User: How does this nanobody sit on its target, an arrestin C-terminal-like domain-containing protein from Rotaria magnacalcarata?

Target: MRPRLCRRNIEKTFVIPVQNSLRIAADRQVQDQKENQNIVSLRGYLENNVVVTGTTFTLHFEVDNPNGSTINKISTYLVQNRQFAASPKEQFIINEHKIKDPQRLQKNQVKDKIDFILPTTLPATCSYHPPSWLPVQDIDIDYYVLIQLHMNRSIEDIVLELPVIVTAVTEPTIDIPPSYESIFSTTQ

Starting nanobody: QVQLQESGGGLVQAGGSLRLSCAASGRISSIRIMGWFRQAPGKEREFVAAIYWILGTTYDADSVKGRFAISRDNAKNTVYLQMNSLKPEDTAVYYCAAKRSTSGARNENEYVYWGQGTQVTVSS

Predicted complex (target, then binder):
Amino acid sequence: MRPRLCRRNIEKTFVIPVQNSLRIAADRQVQDQKENQNIVSLRGYLENNVVVTGTTFTLHFEVDNPNGSTINKISTYLVQNRQFAASPKEQFIINEHKIKDPQRLQKNQVKDKIDFILPTTLPATCSYHPPSWLPVQDIDIDYYVLIQLHMNRSIEDIVLELPVIVTAVTEPTIDIPPSYESIFSTTQ
Amino acid sequence: QVQLQESGGGLVQAGGSLRLSCAASGRISSIRIMGWFRQAPGKEREFVAAIYWILGTTYDADSVKGRFAISRDNAKNTVYLQMNSLKPEDTAVYYCAAKRSTSGARNENEYVYWGQGTQVTVSS
Repeated sequence: MRPRLCRRNIEKTFVIPVQNSLRIAADRQVQDQKENQNIVSLRGYLENNVVVTGTTFTLHFEVDNPNGSTINKISTYLVQNRQFAASPKEQFIINEHKIKDPQRLQKNQVKDKIDFILPTTLPATCSYHPPSWLPVQDIDIDYYVLIQLHMNRSIEDIVLELPVIVTAVTEPTIDIPPSYESIFSTTQ
Repeated sequence: QVQLQESGGGLVQAGGSLRLSCAASGRISSIRIMGWFRQAPGKEREFVAAIYWILGTTYDADSVKGRFAISRDNAKNTVYLQMNSLKPEDTAVYYCAAKRSTSGARNENEYVYWGQGTQVTVSS
């Protein structure tokens, strides 16, 4: 995985590795699965974890609950983290969805999908750590979805995280070579 | 790198209270869970409490449930352990710890950042 380099003025200037990032972004699946002590398991899945601002992506999840443990609620979140230099960490819940219907939650299997809408104003995923002698500060911006199964008091909740990589809108350059004007122009 | 700095330990009489603090600094954007562990003389280190940073969900060990409360102040990148109704059995070195994953809030082995520890002594 090649790291992305942030720009100081993210709204005006960004560099995207033309062939590598676009090809990789089109097909990046992610999934994870967790189980608690009561044999409740949660699987989460993204068909593509590289997403463009202003678009929608879909979180799929499955809960397997063979022993019928009580699940009070299922919450899903799109979370943005950012930290600039030594500033306090800023965390934002961009989207949140909840499932509370007891009849649905008491089934031995729950399969569902949640659509997340990315505002066009979201900054791209970024990790920039310049040498300390430069007058430029560290920037960390990352995204992930969370799925939380809210269990009873005596059972630990299952919290599952899937990474999301947010990109700005880009022109595809594989089929059409970019011009210097389109790359270095800042038309807003 | 992440640094964790504990404060608030000390000597207290049984039935008393203390509040421990743990300030996180450095590249903390990746932290998902912060927690407290303790180690009494001659015993293995054990889980005390943890908090999911963004979600605010907390977990307590049964031995401290109802007496200890973990909380956070996101603006200061700080977690607190309020310890009430202290018993001599609570005497230990208390360690702040942090981890980057959302799994296993009680699993000591998954915590990657550790403070130096602060002594809490509860006299009879």

Expert: Its CDR1 backbone hydrogen-bonds to target N81, Q83 and K89, CDR2 covers a partly hydrophobic patch of strands, and CDR3 reaches target K34, E156, V159 and E161. Numbering runs sequentially along each chain, not by an antibody scheme. Every structure and binding outcome here is predicted, not measured.

User: What does Y59→E do? The binder's CDR2 tyrosine rests against target E156.

Expert: Computed binding goes down sharply, and no reliable pose emerges. Losing the ring probably hurts, and placing an acid beside another may add repulsion.

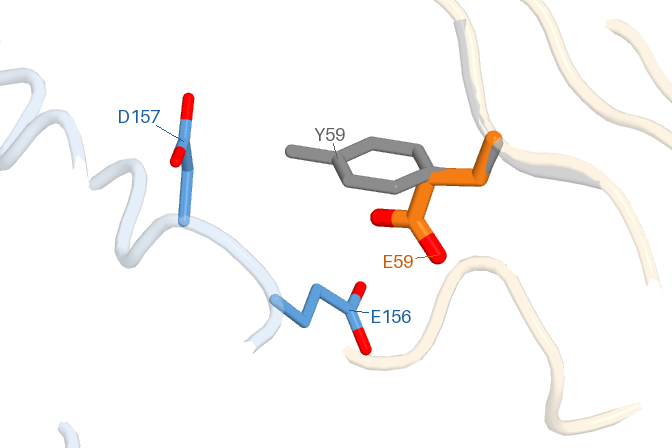
Y59→E overlaid on the earlier pose near target E156 and D157, with the old side chain gray, the new orange and target residues blue. Each close-up shows one of several predicted models, with close polar atoms joined by dashes; the text goes by what most predictions agree on, which may be fewer bonds.

User: And I28→T/S29→A/Y59→N? In CDR1, I28 leans on target K89, and both it and S29 make backbone hydrogen bonds to target Q83 and K89.

Expert: Computed binding goes far down, leaving the pose uncertain. The tyrosine is missing again, but any of these changes could be responsible.

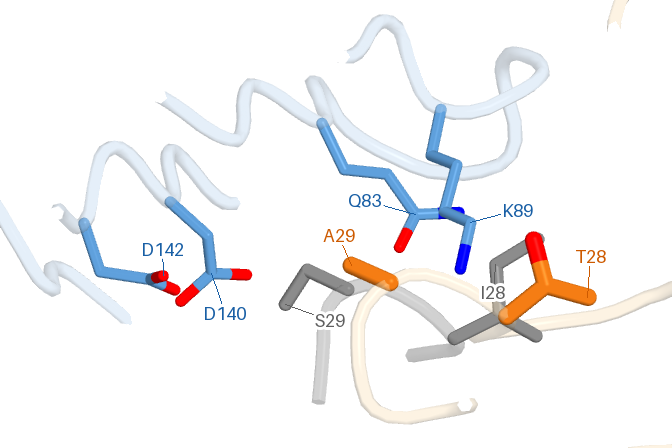
S29→A and I28→T with target Q83, K89, D140 and D142.

User: What about I31→M/Y59→V/G104→D? The I31 backbone bonds to target K89, and CDR3's G104 grazes target E156.

Expert: This mutant takes computed binding steeply down, with no dependable placement. Valine lacks the ring's reach and D104 may repel target E156, though neither effect is isolated.

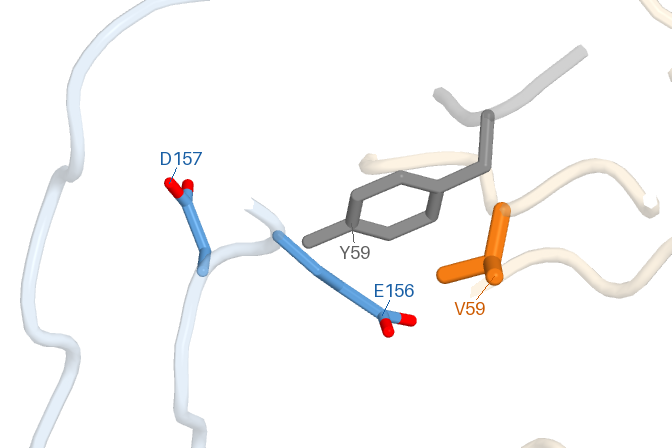
Y59→V with target E156 and D157.

User: G26→Y? This CDR1 glycine's backbone bonds to target Q83.

Expert: Down goes computed binding, by a lot. With no trustworthy pose, I can only infer that the loop needs glycine's flexibility or small size.

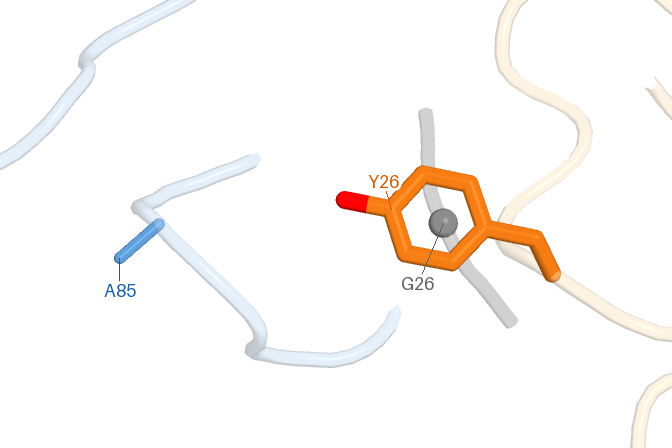
G26→Y with target A85.

User: How does Y59→G fare, removing the side chain next to target E156?

Expert: Computed binding goes down heavily and the pose is unresolved. No charge is added, so losing the tyrosine looks sufficient, which fits every replacement here.

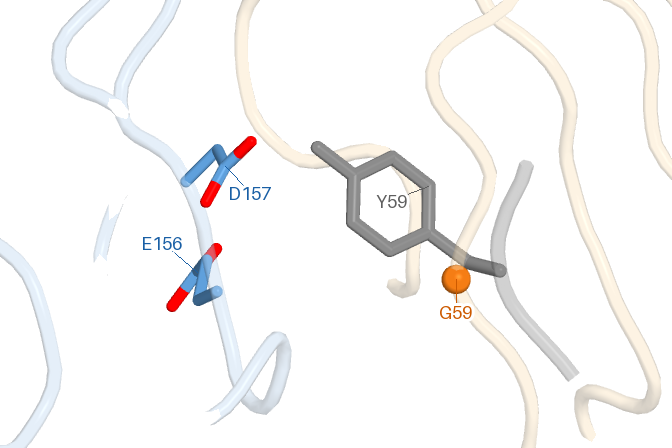
Y59→G with target E156 and D157.

User: G26→D/I31→P/R106→T? Besides the CDR1 backbone contacts, this involves CDR3's salt bridge from R106 to target E156.

Expert: There is a large move down in computed binding, and no convincing pose. Threonine cannot keep the bridge, proline lacks a backbone NH and the glycine is gone; their shares are unknown.

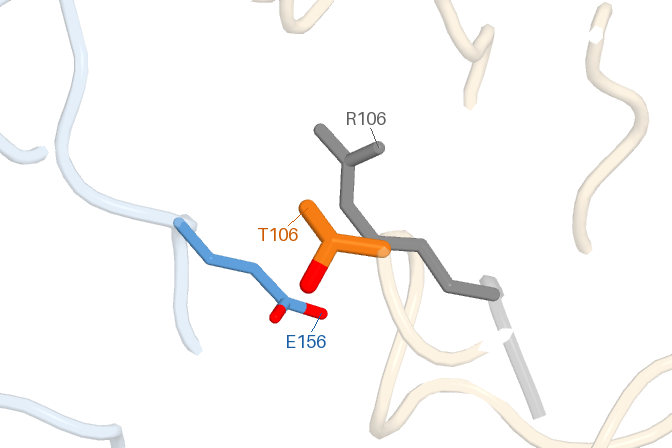
R106→T with target E156.

User: I28→T/Y52→R/E108→L? I28 touches target K89, CDR2's Y52 lies against target V159, and CDR3's E108 has no lasting partner.

Expert: Computed binding goes well down, without a settled pose. Arginine may suit a hydrophobic neighbor poorly, but it is not tested alone.

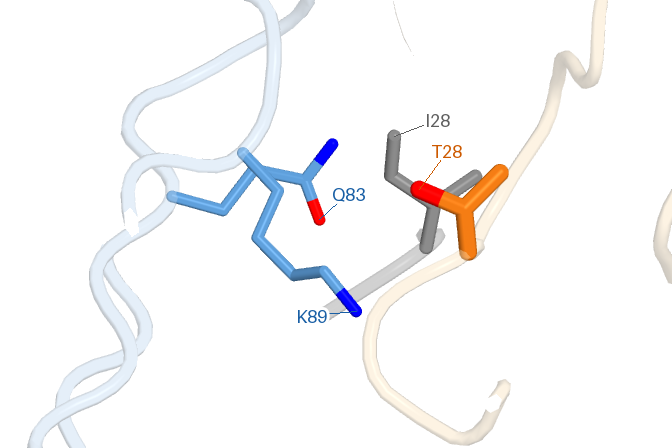
I28→T with target Q83 and K89.

User: I28→T/R32→K/S103→G? CDR1's R32 lies along target Y144 and salt-bridges target E161, while CDR3's S103 touches target K34.

Expert: Again computed binding goes far down, and the placement is unclear. Lysine keeps the charge but lacks arginine's flat, branched tip, one possible cause among several.

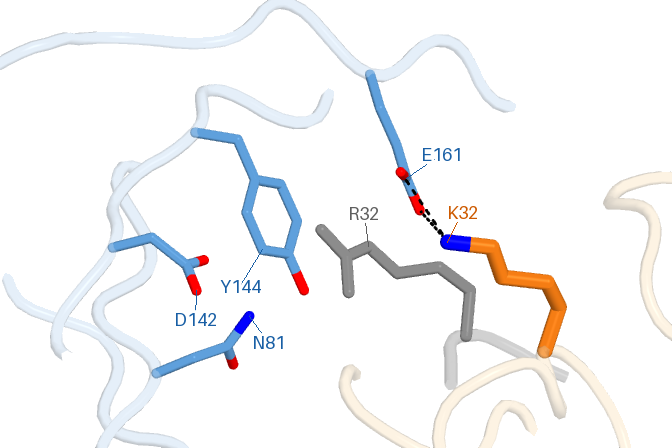
R32→K with target N81, D142, Y144 and E161.

User: R27→H? This CDR1 arginine rests on and hydrogen-bonds to target H129, and salt-bridges target D140.

Expert: It sends computed binding sharply down, with no credible pose. Histidine, shorter and mostly neutral, probably cannot keep the bridge. The starting design remains the incumbent.

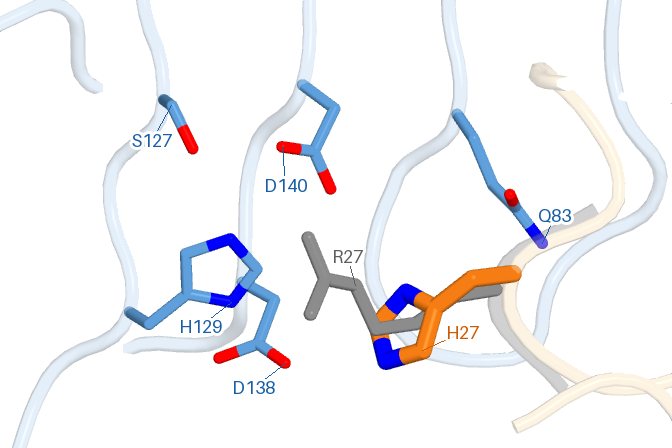
R27→H with target Q83, H129 and D140.

User: W53→D? The CDR2 tryptophan sits against target K89 and Q91, hydrogen-bonding to the latter.

Expert: Computed binding goes up, making this the incumbent. D53 keeps a hydrogen bond to target Q91 and salt-bridges target K89, while binder R32 gains a bridge to target D142. The lysine apparently favors an opposite charge over a large ring.

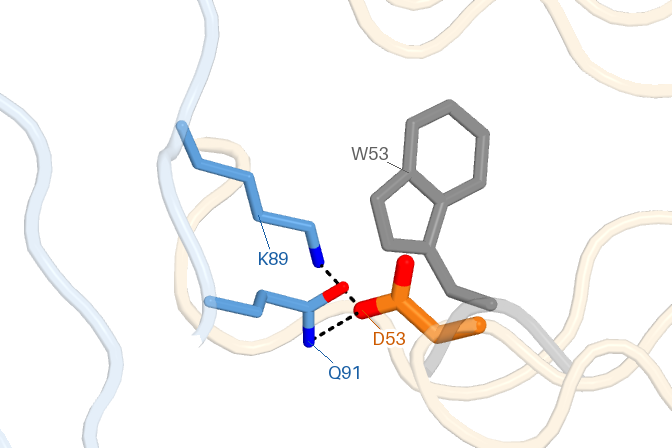
W53→D with target K89 and Q91.

User: From there, I28→T/D53→W/N109→D? I28 and D53 both contact target K89, and CDR3's N109 has no steady partner.

Expert: Against the new incumbent, computed binding goes down greatly. T28 adds a hydrogen bond to target Q83, D109 finds no stable contact, and W53 only leans on target K89. Losing the salt bridge is a likely contributor, given the previous mutant.

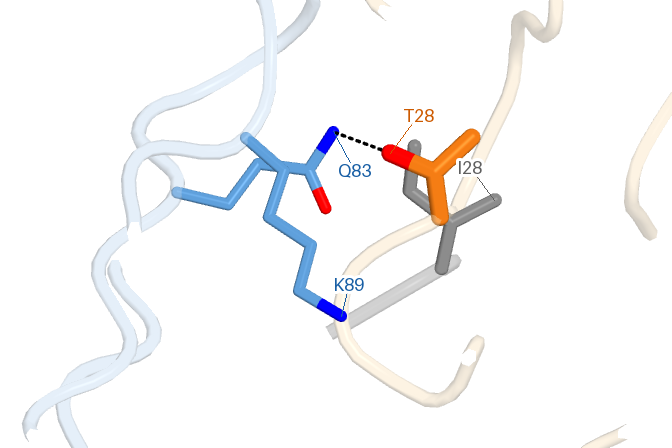
I28→T with target Q83 and K89.

User: S29→D? In the incumbent, the serine's backbone bonds to target N81 and Q83.

Expert: Computed binding goes a long way down, and no pose is dependable. Nearby target D140 and D142 plausibly repel another acid.

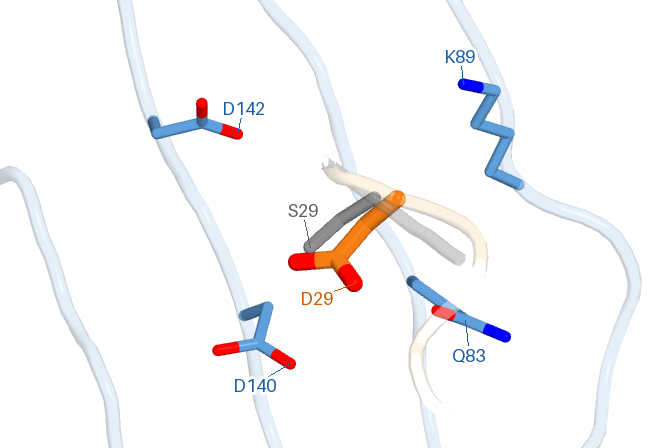
S29→D overlaid on the earlier pose near target Q83, K89, D140 and D142.

User: R32→I? The arginine now bridges target D142 and E161 and lies along target Y144.

Expert: The result is computed binding far down. I32 still touches target Y144 and E161 but cannot form salt bridges. Despite some new packing elsewhere, binder R27 loses its bridge to target D140, and binder T102 lets go of target V159. The arginine seems to steady the wider interface.

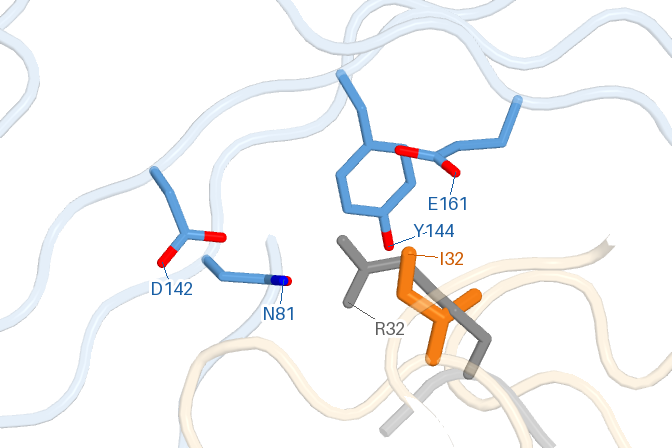
R32→I with target D142, Y144 and E161.

User: I28→T/S29→H/I54→V? I28 and S29 bond through their backbones to target Q83, and CDR2's I54 nestles against target V79, Q91 and I93.

Expert: Computed binding goes up, and all these changes carry forward. T28 adds a hydrogen bond to target Q83, H29 lies against target Q83 and hydrogen-bonds to target D140, and V54 keeps its neighbors. Binder L55 reaches target Q148, while binder R32 loses its bridge to target D142. The new polar contacts may help, but no change earns individual credit. Evidently T28, present in earlier losing mutants, can be tolerated.

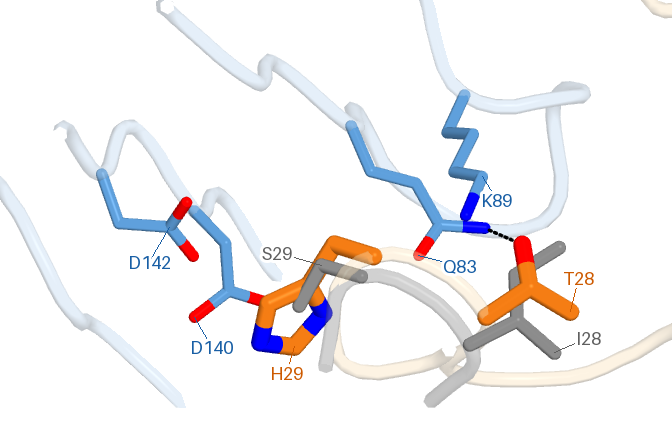
S29→H and I28→T with target Q83, K89, D140 and D142.

User: L55→I? This CDR2 leucine contacts target Y77, L146, Q148 and V159.

Expert: Up goes computed binding, so this becomes the incumbent. I55 retains only target Y77 and V159, so the contacts don't explain the gain. Its branching near the backbone might suit the loop.

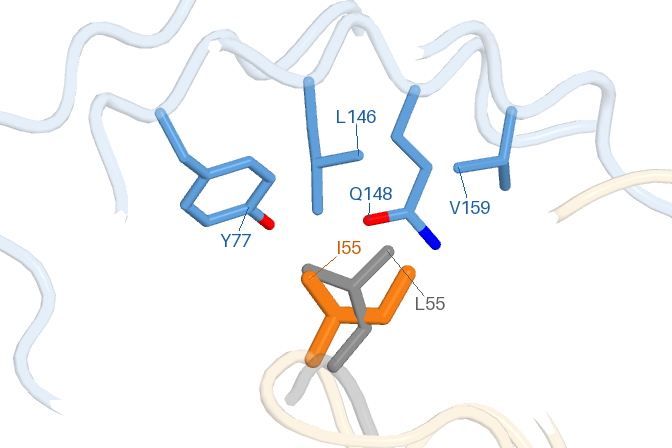
L55→I with target Y77, L146, Q148 and V159.

User: R27→P/V54→N/T57→Q? R27 holds target H129 and D140, V54 meets target V79, Q91 and I93, and CDR2's T57 hydrogen-bonds to target Q148.

Expert: Computed binding goes down steeply, with no reliable pose, and the incumbent stays. Losing R27 fits the earlier histidine result, though polar N54 or longer Q57 could also hurt.

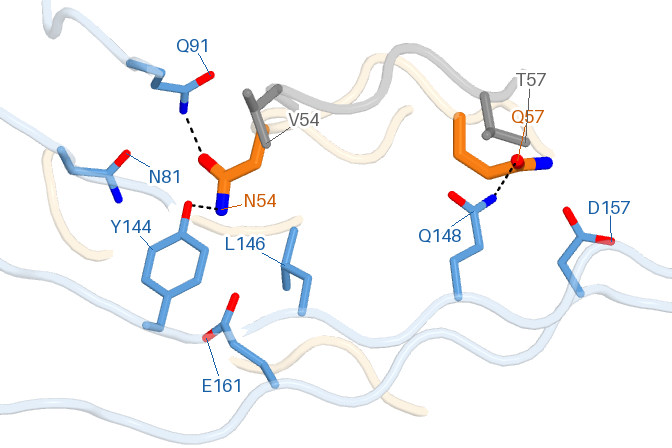
V54→N and T57→Q with target Q91, L146 and Q148.

User: Which design is best overall?

Expert: The one carrying I28→T/S29→H/W53→D/I54→V/L55→I. Its computed binding is far up on the start, and its interface is confidently modelled.

Final nanobody: QVQLQESGGGLVQAGGSLRLSCAASGRTHSIRIMGWFRQAPGKEREFVAAIYDVIGTTYDADSVKGRFAISRDNAKNTVYLQMNSLKPEDTAVYYCAAKRSTSGARNENEYVYWGQGTQVTVSS

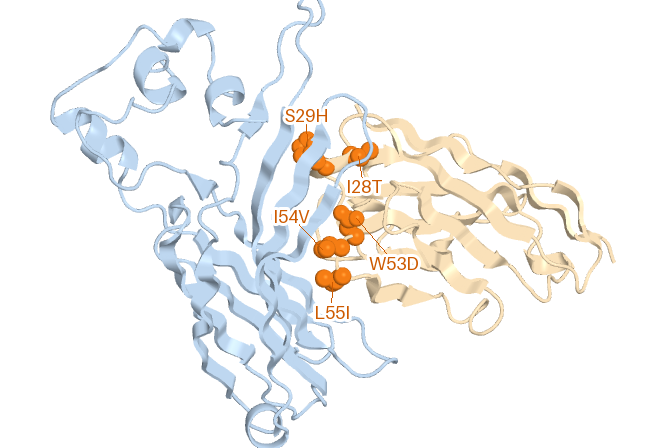
The final complex, with the target pale blue, the binder pale orange and side chains differing from the start as orange spheres.

User: What does this target want from a binder?

Expert: The predictions favor matched charges: binder R27 for target D140, R32 for target E161, and D53 for target K89. They favor a CDR1 backbone bonded to target N81, Q83 and K89, with glycine kept at binder position 26. Polar T28 and H29 fit there, although their benefit is not isolated.

In CDR2, they favor branched hydrophobic side chains, V54 against target V79 and I93, and I55 against target Y77 and V159, plus tyrosine at 59 beside target E156. Binder T102 also holds target K34 and V159, but is never varied.

They argue against acids at binder positions 29 and 59, a bulky residue at 26, and giving up R27, R32 or Y59.